Client: How does a nanobody grip a surface where acidic side chains and small hydroxyl groups lie among aromatic rings and a methionine? That is the problem at this site on a bacterial Fe2OG dioxygenase domain-containing protein.

The target is: MSLSPVRAWFPTQIYCTPLQTRGLDRLNAELATECRQLRDYDDEGRRWSVKNYPGGYTSYASMNTLHTFSSSFGDLERKLTRHVRAYAKILDMDLRGREIRMSDCWVNIMPENTAHSMHLHPNSFISGTYYVATPAGCPGLKFEDPRLASLMAAPPKLSAARDANRLYTTYPAQAGNVILFESWLRHEVAQNRTSEERISISFNYTWS

The starting nanobody is: EVQLVESGGGLVQAGGSLRLSCVASGIDASKIYVAWYRQPPGNERDWVATIIGEFTKYADSVKGRFTVSRDNAKNTLYLQMNSLEPEDTATYYCWDIRRKIWGQGTLVTVSS

Modelled complex:
């Protein structure tokens, strides 16, 4: 072991794991069916998506309480909540006896040539995505260093910079996986260049 | 002002039927995304059924026995409950999924 003059502080911590150990294929088949059914009958969401998510479909503005839509989404909420509790514990959050509760839950269906630009979630403390359908080569979830605006005078990073020193990192989208992050962390989804649909369920949690 | 009001609950013997109504005011019922929930005594609310436009979906425990429908002329959503069992005893609520509004509930008691 070598001594280093450098110690890392203030880590950005991103949680990524399968939702459960068994039955993911069956659960995802049920969820994919329900997501596509919702798209077919959600006139308000399709109209909103024409303006705000061109080429794709999102229920963000029409049906952002997707956890109340069916028993399958209710079951997903219960499972996701266990992961969020674990993540909050890993982050040493003091909830002061308050409840962690899912506040928003919506679907994104991304056919070929759709993207989701860089953003964050200002009204929650933990956000995440569950992957239902992830065709080979579909885009992952790209995160931005939260200090980027403070680096205006800094030199650029080397092209061969280690992952820990890069200004961006991308987590692959893998069906059955949950990704959790603190809601202040900016993220985006690059253009889907595959010919198949990428389906994800995004959500926010609050504590109160 | 937006309100949902349930009615039609009551006492019924096992095997019987009831039709619950959810009257919408301040909202066009043809455009409401509605889920029906029920809360058994001493328990949490359980999802029963969802209706969005012509799309319907049911919990496994009620599939084949319960039917959701809408009458736009009366601005009302219905939950038709057939072949009732004692386990269906609960307060039944309609929920506006988009606007996040609960109705007040109507009690259904199924005696054996």
């Amino acid at each position: 072991m070598s001594l280093s003059p450098v110690r890392a502080w203030f880590p950005t911590q991103i949680y990524c794991t399968p939702l459960q150990t068994r039955g993911l294929d069956r659960l995802n088949a049920e969820l994919a069916t329900e997501c596509r059914q919702l798209r077919d009958y959600d006139d308000e969401g399709r109209r909103w998506s024409v303006k705000n998510y061109p080429g794709g479909y999102t229920s963000y503005a029409s049906m952002n309480t997707l956890h109340t839509f069916s028993s399958s989404f209710g079951d997903l909420e219960r499972k996701l909540t266990r992961h969020v509790r674990a993540y909050a514990k890993i982050l040493d959050m003091d909830l002061r006896g308050r409840e962690i509760r899912m506040s928003d839950c919506w679907v994104n269906i991304m056919p070929e040539n759709t993207a989701h630009s860089m953003h964050l979630h200002p009204n929650s403390f933990i956000s995440g995505t569950y992957y239902v359908a992830t065709p080979a080569g579909c885009p992952g979830l790209k995160f931005e260093d939260p200090r980027l605006a403070s680096l205006m005078a800094a030199p650029p990073k080397l092209s061969a910079a280690r992952d820990a020193n890069r200004l961006y990192t991308t987590y692959p989208a893998q069906a059955g996986n949950v990704i959790l992050f603190e809601s202040w962390l900016r993220h985006e989804v690059a253009q889907n260049r595959t010919s198949e649909e990428r389906i994800s369920i995004s959500f926010n949690y609050t504590w109160s | 002002e937006v309100q949902l009001v349930e009615s039609g609950g009551g006492l019924v013997q096992a095997g019987g039927s009831l039709r619950l109504s959810c009257v919408a005011s301040g909202i066009d019922a043809s455009k409401i995304y509605v889920a029906w929930y029920r809360q058994p005594p001493g328990n949490e609310r359980d999802w029963v059924a969802t209706i969005i436009g012509e799309f319907t979906k049911y919990a496994d425990s009620v599939k084949g026995r319960f039917t959701v429908s809408r009458d736009n002329a009366k601005n009302t959503l219905y939950l038709q409950m057939n072949s009732l069992e004692p386990e269906d005893t609960a307060t039944y609520y309609c929920w506006d999924i988009r606007r996040k509004i609960w109705g007040q509930g109507t009690l259904v008691t199924v005696s054996s």

Consultant: It has to cover the greasy parts while leaving polar groups with partners or water. The structures and binding effects discussed here all come from computation, and only experiments could confirm them. Numbering runs sequentially along each chain, not by an antibody scheme.

Client: What does E54D do in the binder's CDR2? The glutamate only grazes the target's Y41.

Consultant: It is predicted to be harmless, with no real gain, so E54 stays. The shorter aspartate keeps the charge and has no lasting contact with the target, which suggests that the brush with Y41 matters little.

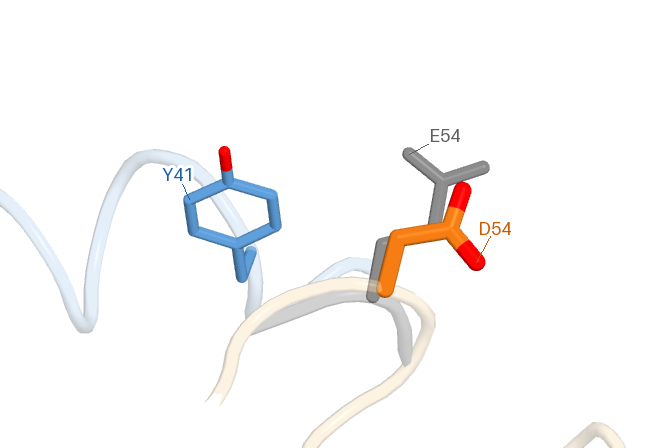
E54D beside target Y41, with the old side chain gray, the new one orange and the target's residues blue. Each close-up shows one of several predicted models, with close polar atoms joined by dashes; only those that persist from model to model count as bonds in the text.

Client: In CDR3, I97 rests against the target's M63, and its backbone hydrogen-bonds to T65. What about I97P?

Consultant: That mutant is predicted to be very harmful. Proline keeps both contacts and adds the target's F69, but binder W95 stops packing against target T68, and binder R98 loses its bond to the target's S62 backbone. The rigid ring may distort the loop.

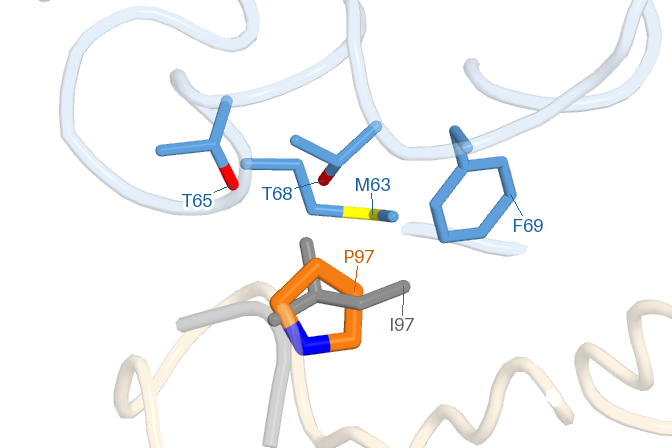
I97P with target residues M63, T65, T68 and F69.

Client: A35 in CDR1 lightly touches the target's T68. How does A35S fare?

Consultant: The replacement is predicted to be harmful, although serine gains a hydrogen bond to the T68 backbone. Perhaps that bond fails to repay the cost of stripping water from the hydroxyl.

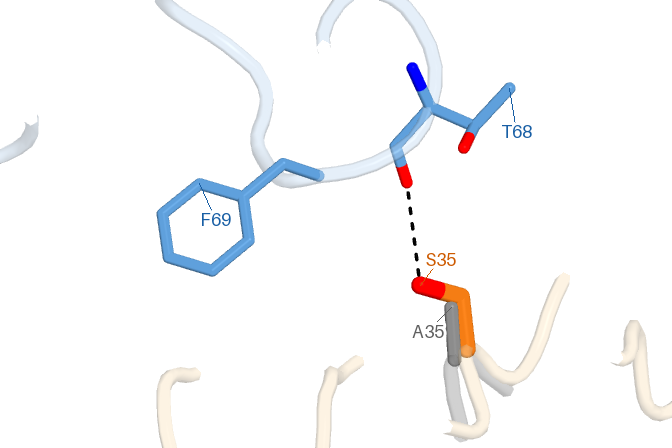
A35S with target residues T68 and F69.

Client: And I52Q, where the CDR2 isoleucine lies against the target's Y41 and F69?

Consultant: It is predicted to be severely harmful. The mutant cannot be placed reliably on the target, so there are no new contacts to describe. A polar amide is probably a poor substitute for hydrocarbon beside two aromatic rings.

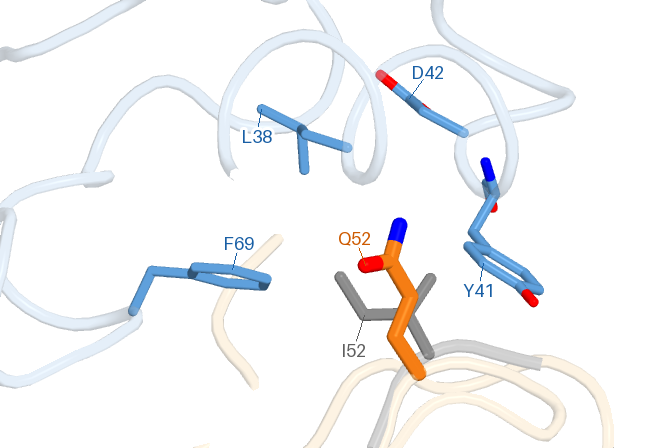
I52Q with target residues L38, Y41, D42 and F69.

Client: Suppose the binder takes I97H, replacing the isoleucine that meets the target's M63 and T65.

Consultant: Histidine is predicted to be very harmful, and no trustworthy binding arrangement emerges. Its flat, polar ring may not fit a space that suits a branched aliphatic side chain.

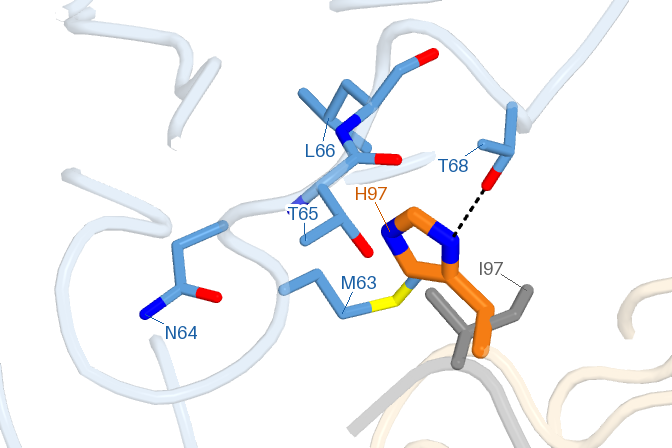
I97H with target residues M63, N64, T65, L66 and T68.

Client: F55 in CDR2 leans on the target's Q37, Y41 and F69. What happens with F55Y?

Consultant: Adding the hydroxyl is predicted to be harmful. Tyrosine retains that packing and adds a hydrogen bond to Q37, so the contacts do not explain the loss. The starting sequence remains the best design so far.

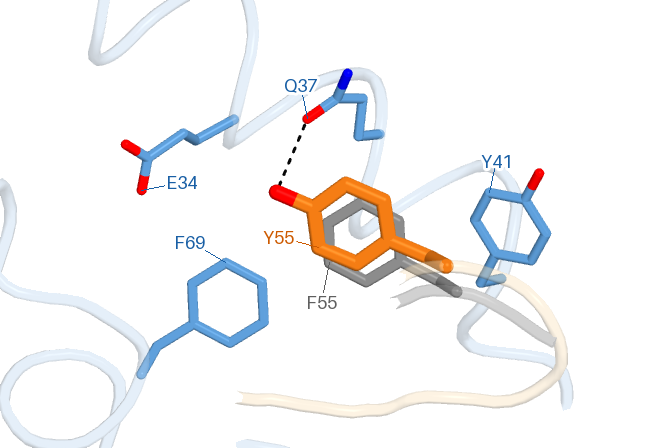
F55Y with target residues E34, Q37, Y41 and F69.

Client: What about V34G in the binder's CDR1? That valine has no persistent contact with the target.

Consultant: This replacement is predicted to be helpful, and the mutant becomes the best design so far. Glycine makes no steady contact either, so any explanation is indirect. Removing the side chain might let neighbouring binder residues settle differently.

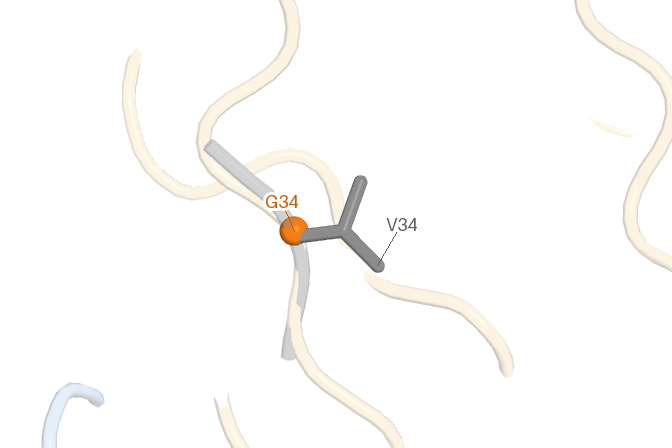
V34G in the binder, with no target residue near enough to be drawn.

Client: With G34 in place, what does R98Y do? The CDR3 arginine lies along the target's E44 and S62 and hydrogen-bonds to the S62 backbone.

Consultant: It is predicted to be highly harmful, leaving the binder without a dependable placement. Tyrosine lacks the positive charge and flexible reach that probably suit the area around acidic E44.

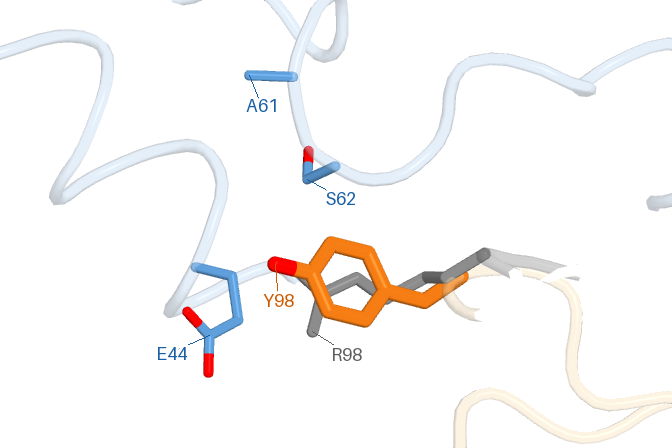
R98Y with target residues E44, A61 and S62.

Client: Y33 in CDR1 now touches the target's D42, E44 and M63, with hydrogen bonds to D42 and the E44 backbone. How about Y33T?

Consultant: Threonine is predicted to be very harmful. Of those contacts, only M63 survives, presumably because the short side chain cannot carry its hydroxyl as far. Contacts also shift in CDR3, including a new salt bridge from binder R98 to target E44, without making up the loss.

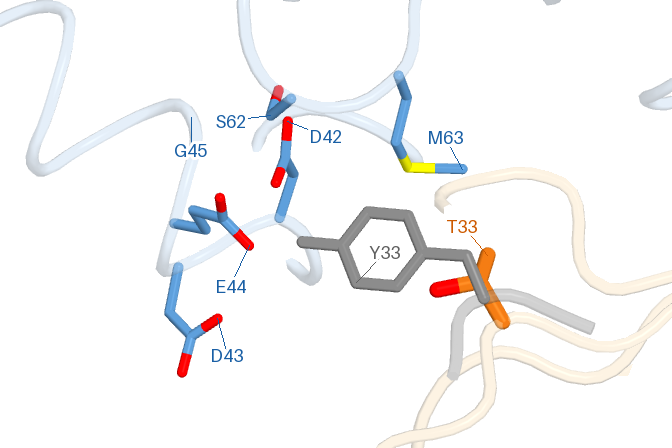
Y33T with target residues D42, D43, E44, G45, S62 and M63.

Client: K57 in CDR2 forms a salt bridge with the target's E34 and sits against both E34 and S70. What comes of K57L?

Consultant: Leucine is predicted to be helpful, and it joins G34 in the best design so far. It still packs against target E34, though the salt bridge is gone. Ion pairs near water often contribute little, and leucine may offer packing at a lower cost in dehydration and lost flexibility.

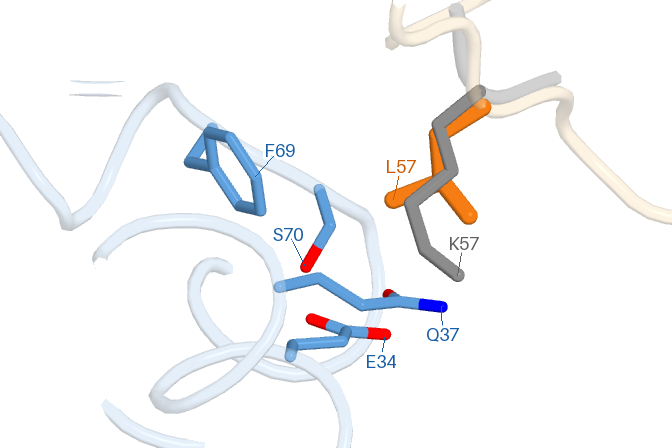
K57L with target residues E34, Q37, F69 and S70.

Client: On that background, what about R98K, at the arginine touching the target's E44 and S62?

Consultant: The mutant is predicted to be harmful. Lysine lies against E44 and forms a salt bridge with it, but loses the S62 contacts. Charge alone seems insufficient; arginine's broad guanidinium offers more ways to hydrogen-bond.

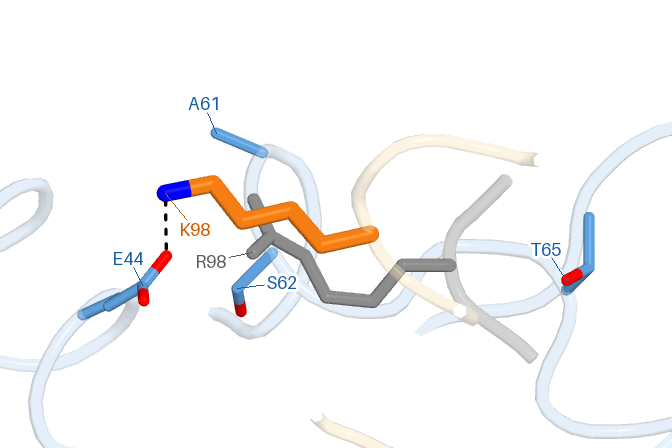
R98K with target residues E44, A61, S62 and T65.

Client: And R98G, which takes away the side chain lying against the target's E44 and S62?

Consultant: That is predicted to be severely harmful, and the bound position becomes uncertain. Glycine and tyrosine both cost more than lysine, consistent with a need for a long, positive side chain here.

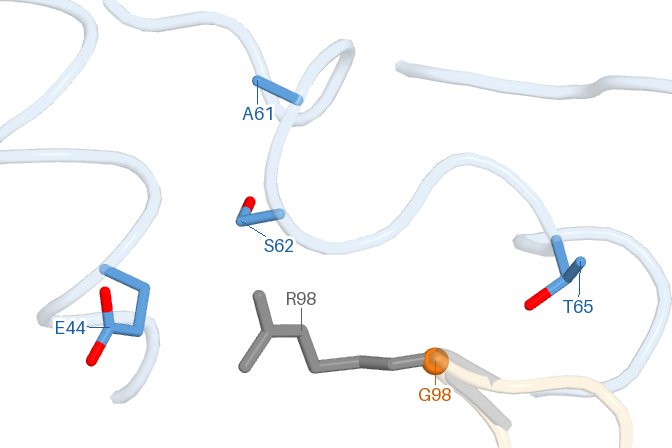
R98G laid onto the earlier design's pose, with target residues E44, A61, S62 and T65.

Client: K100 in CDR3 currently rests on the target's T65. How does K100T compare?

Consultant: It is predicted to be very harmful. Threonine also touches T65, so the contacts leave the result unexplained. Lysine's length or charge may matter, or a branched side chain may disturb the loop.

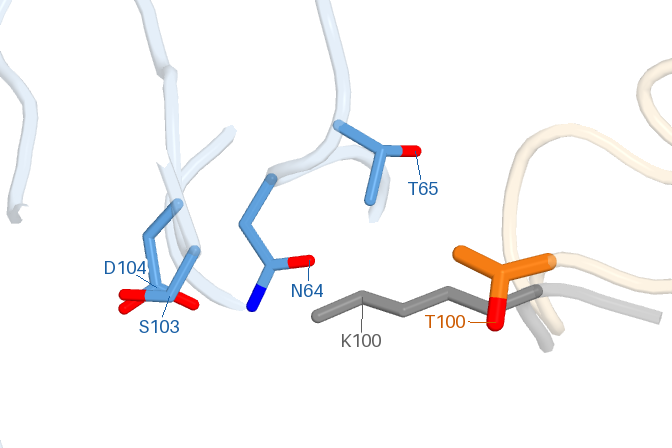
K100T with target residues N64, T65, S103 and D104.

Client: W95 in CDR3 both packs against and hydrogen-bonds to the target's T68. What does W95Y do?

Consultant: Tyrosine is predicted to be helpful, so the best design so far now carries G34, L57 and Y95. The new residue has no stable target contact, so direct interactions do not account for the gain. A smaller ring might let the surrounding residues fit better.

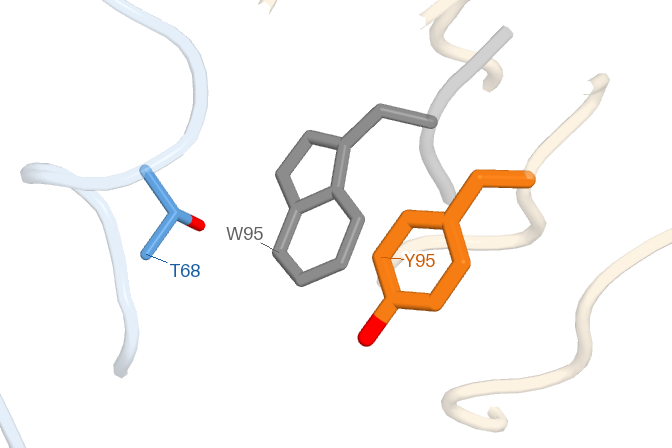
W95Y with target residue T68.

Client: In that design, binder K100 hydrogen-bonds to the target's N64. What about K100N?

Consultant: The replacement is predicted to be harmful. Asparagine holds no lasting contact, although binder R98 regains its bond to the target's S62 backbone. Both replacements for K100 are shorter and neutral, which points toward reach or charge as the useful feature.

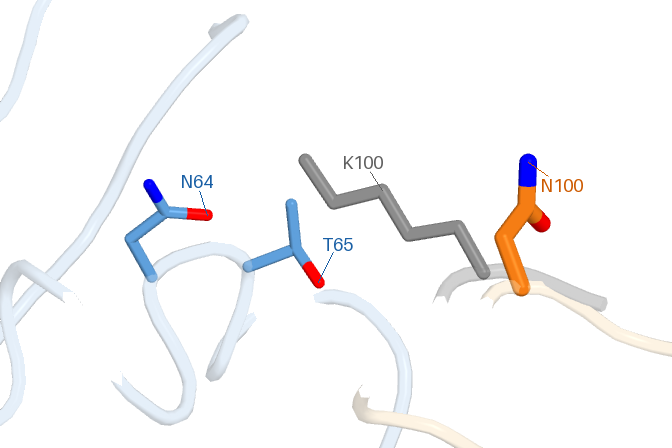
K100N with target residues N64 and T65.

Client: Binder I97 now sits against the target's F69. How does I97N turn out?

Consultant: It is predicted to be highly harmful. Asparagine touches target M63, hydrogen-bonds to T68 and bonds through its backbone to T65. Other packing appears too, but binder Y33 loses its hold on target D43 and E44. A polar group here may shift the interface at that tyrosine's expense.

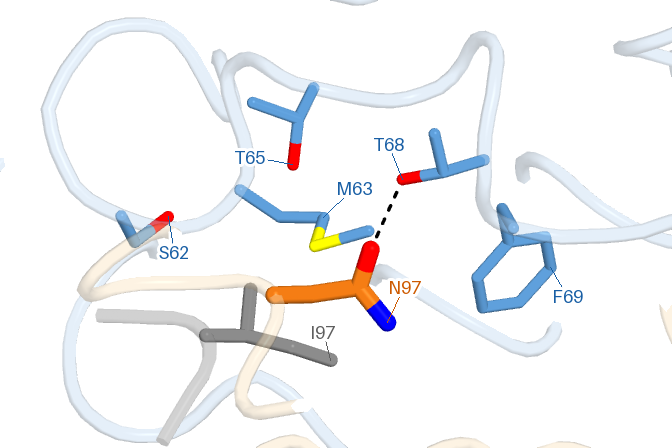
I97N with target residues S62, M63, T65, T68 and F69.

Client: What of A59N in CDR2, where alanine makes no regular contact with the target?

Consultant: This one is predicted to be harmless but no improvement, and A59 is retained. Asparagine just brushes the target's S71, probably too near the rim to matter.

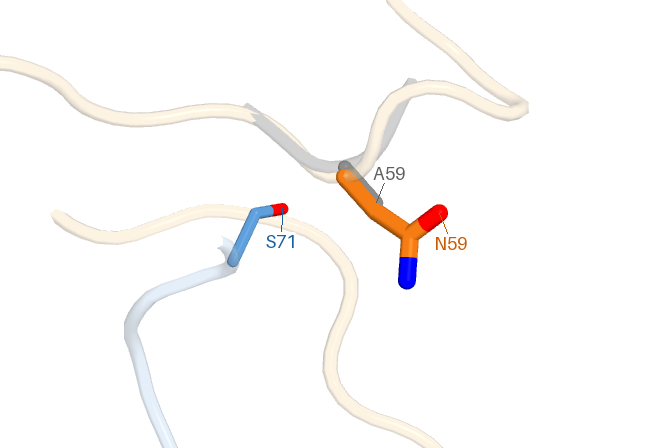
A59N with target residue S71.

Client: And I97F, putting a ring where the binder's isoleucine meets the target's F69?

Consultant: Phenylalanine is predicted to be very harmful. It contacts target M63, T68 and F69, and other binder residues gain contacts with F69, but binder F55 leaves target L38 and binder L57 leaves target S70. Taken with proline, histidine and asparagine, this suggests that isoleucine's shape matters as well as its greasiness.

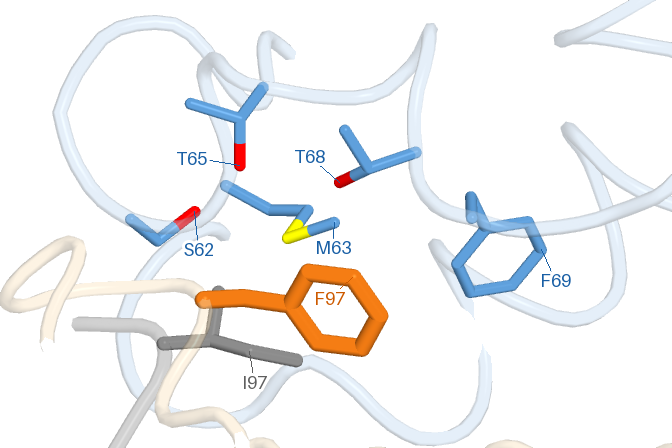
I97F with target residues S62, M63, T65, T68 and F69.

Client: Which design comes out best overall?

Consultant: The one combining V34G, K57L and W95Y. It is predicted to be far better than the start, and its interface is modelled with confidence.

Its sequence is: EVQLVESGGGLVQAGGSLRLSCVASGIDASKIYGAWYRQPPGNERDWVATIIGEFTLYADSVKGRFTVSRDNAKNTLYLQMNSLEPEDTATYYCYDIRRKIWGQGTLVTVSS

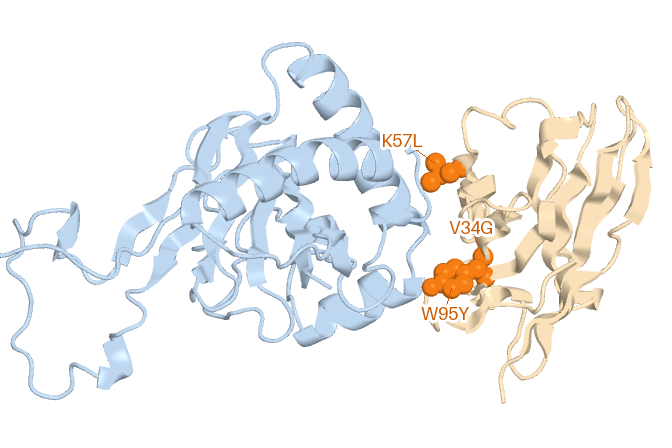
The whole final complex, with the target pale blue, the binder pale orange and the side chains that differ from the start as orange spheres.

Client: So what does this target want from a binder?

Consultant: The predictions favor nonpolar side chains over its hydrophobic patch: binder I52 against target Y41 and M63, binder F55 against target Q37, L38 and Y41, and binder I97 against target F69. At the target's acidic stretch, D42 to E44, they favor the binder's Y33 for packing and hydrogen bonds, and its R98 for a salt bridge to E44. Binder K100 supplies a long, positive side chain reaching target N64.

The binder's Y37 and T50 hydrogen-bond to the target backbone at T68 and F69 respectively, while its W47 covers target F69 to S71, though no mutant tests those three. The predictions also prefer leucine at binder position 57, beside target E34 and S70, and glycine at 34 and tyrosine at 95, where any benefit appears indirect.

They argue against shortening binder Y33, putting a polar amide at 52, or trading away I97, R98 or K100. Nor do they reward hydrogen bonds for their own sake: added hydroxyls at binder positions 35 and 55 each find a partner, yet both are predicted to be harmful.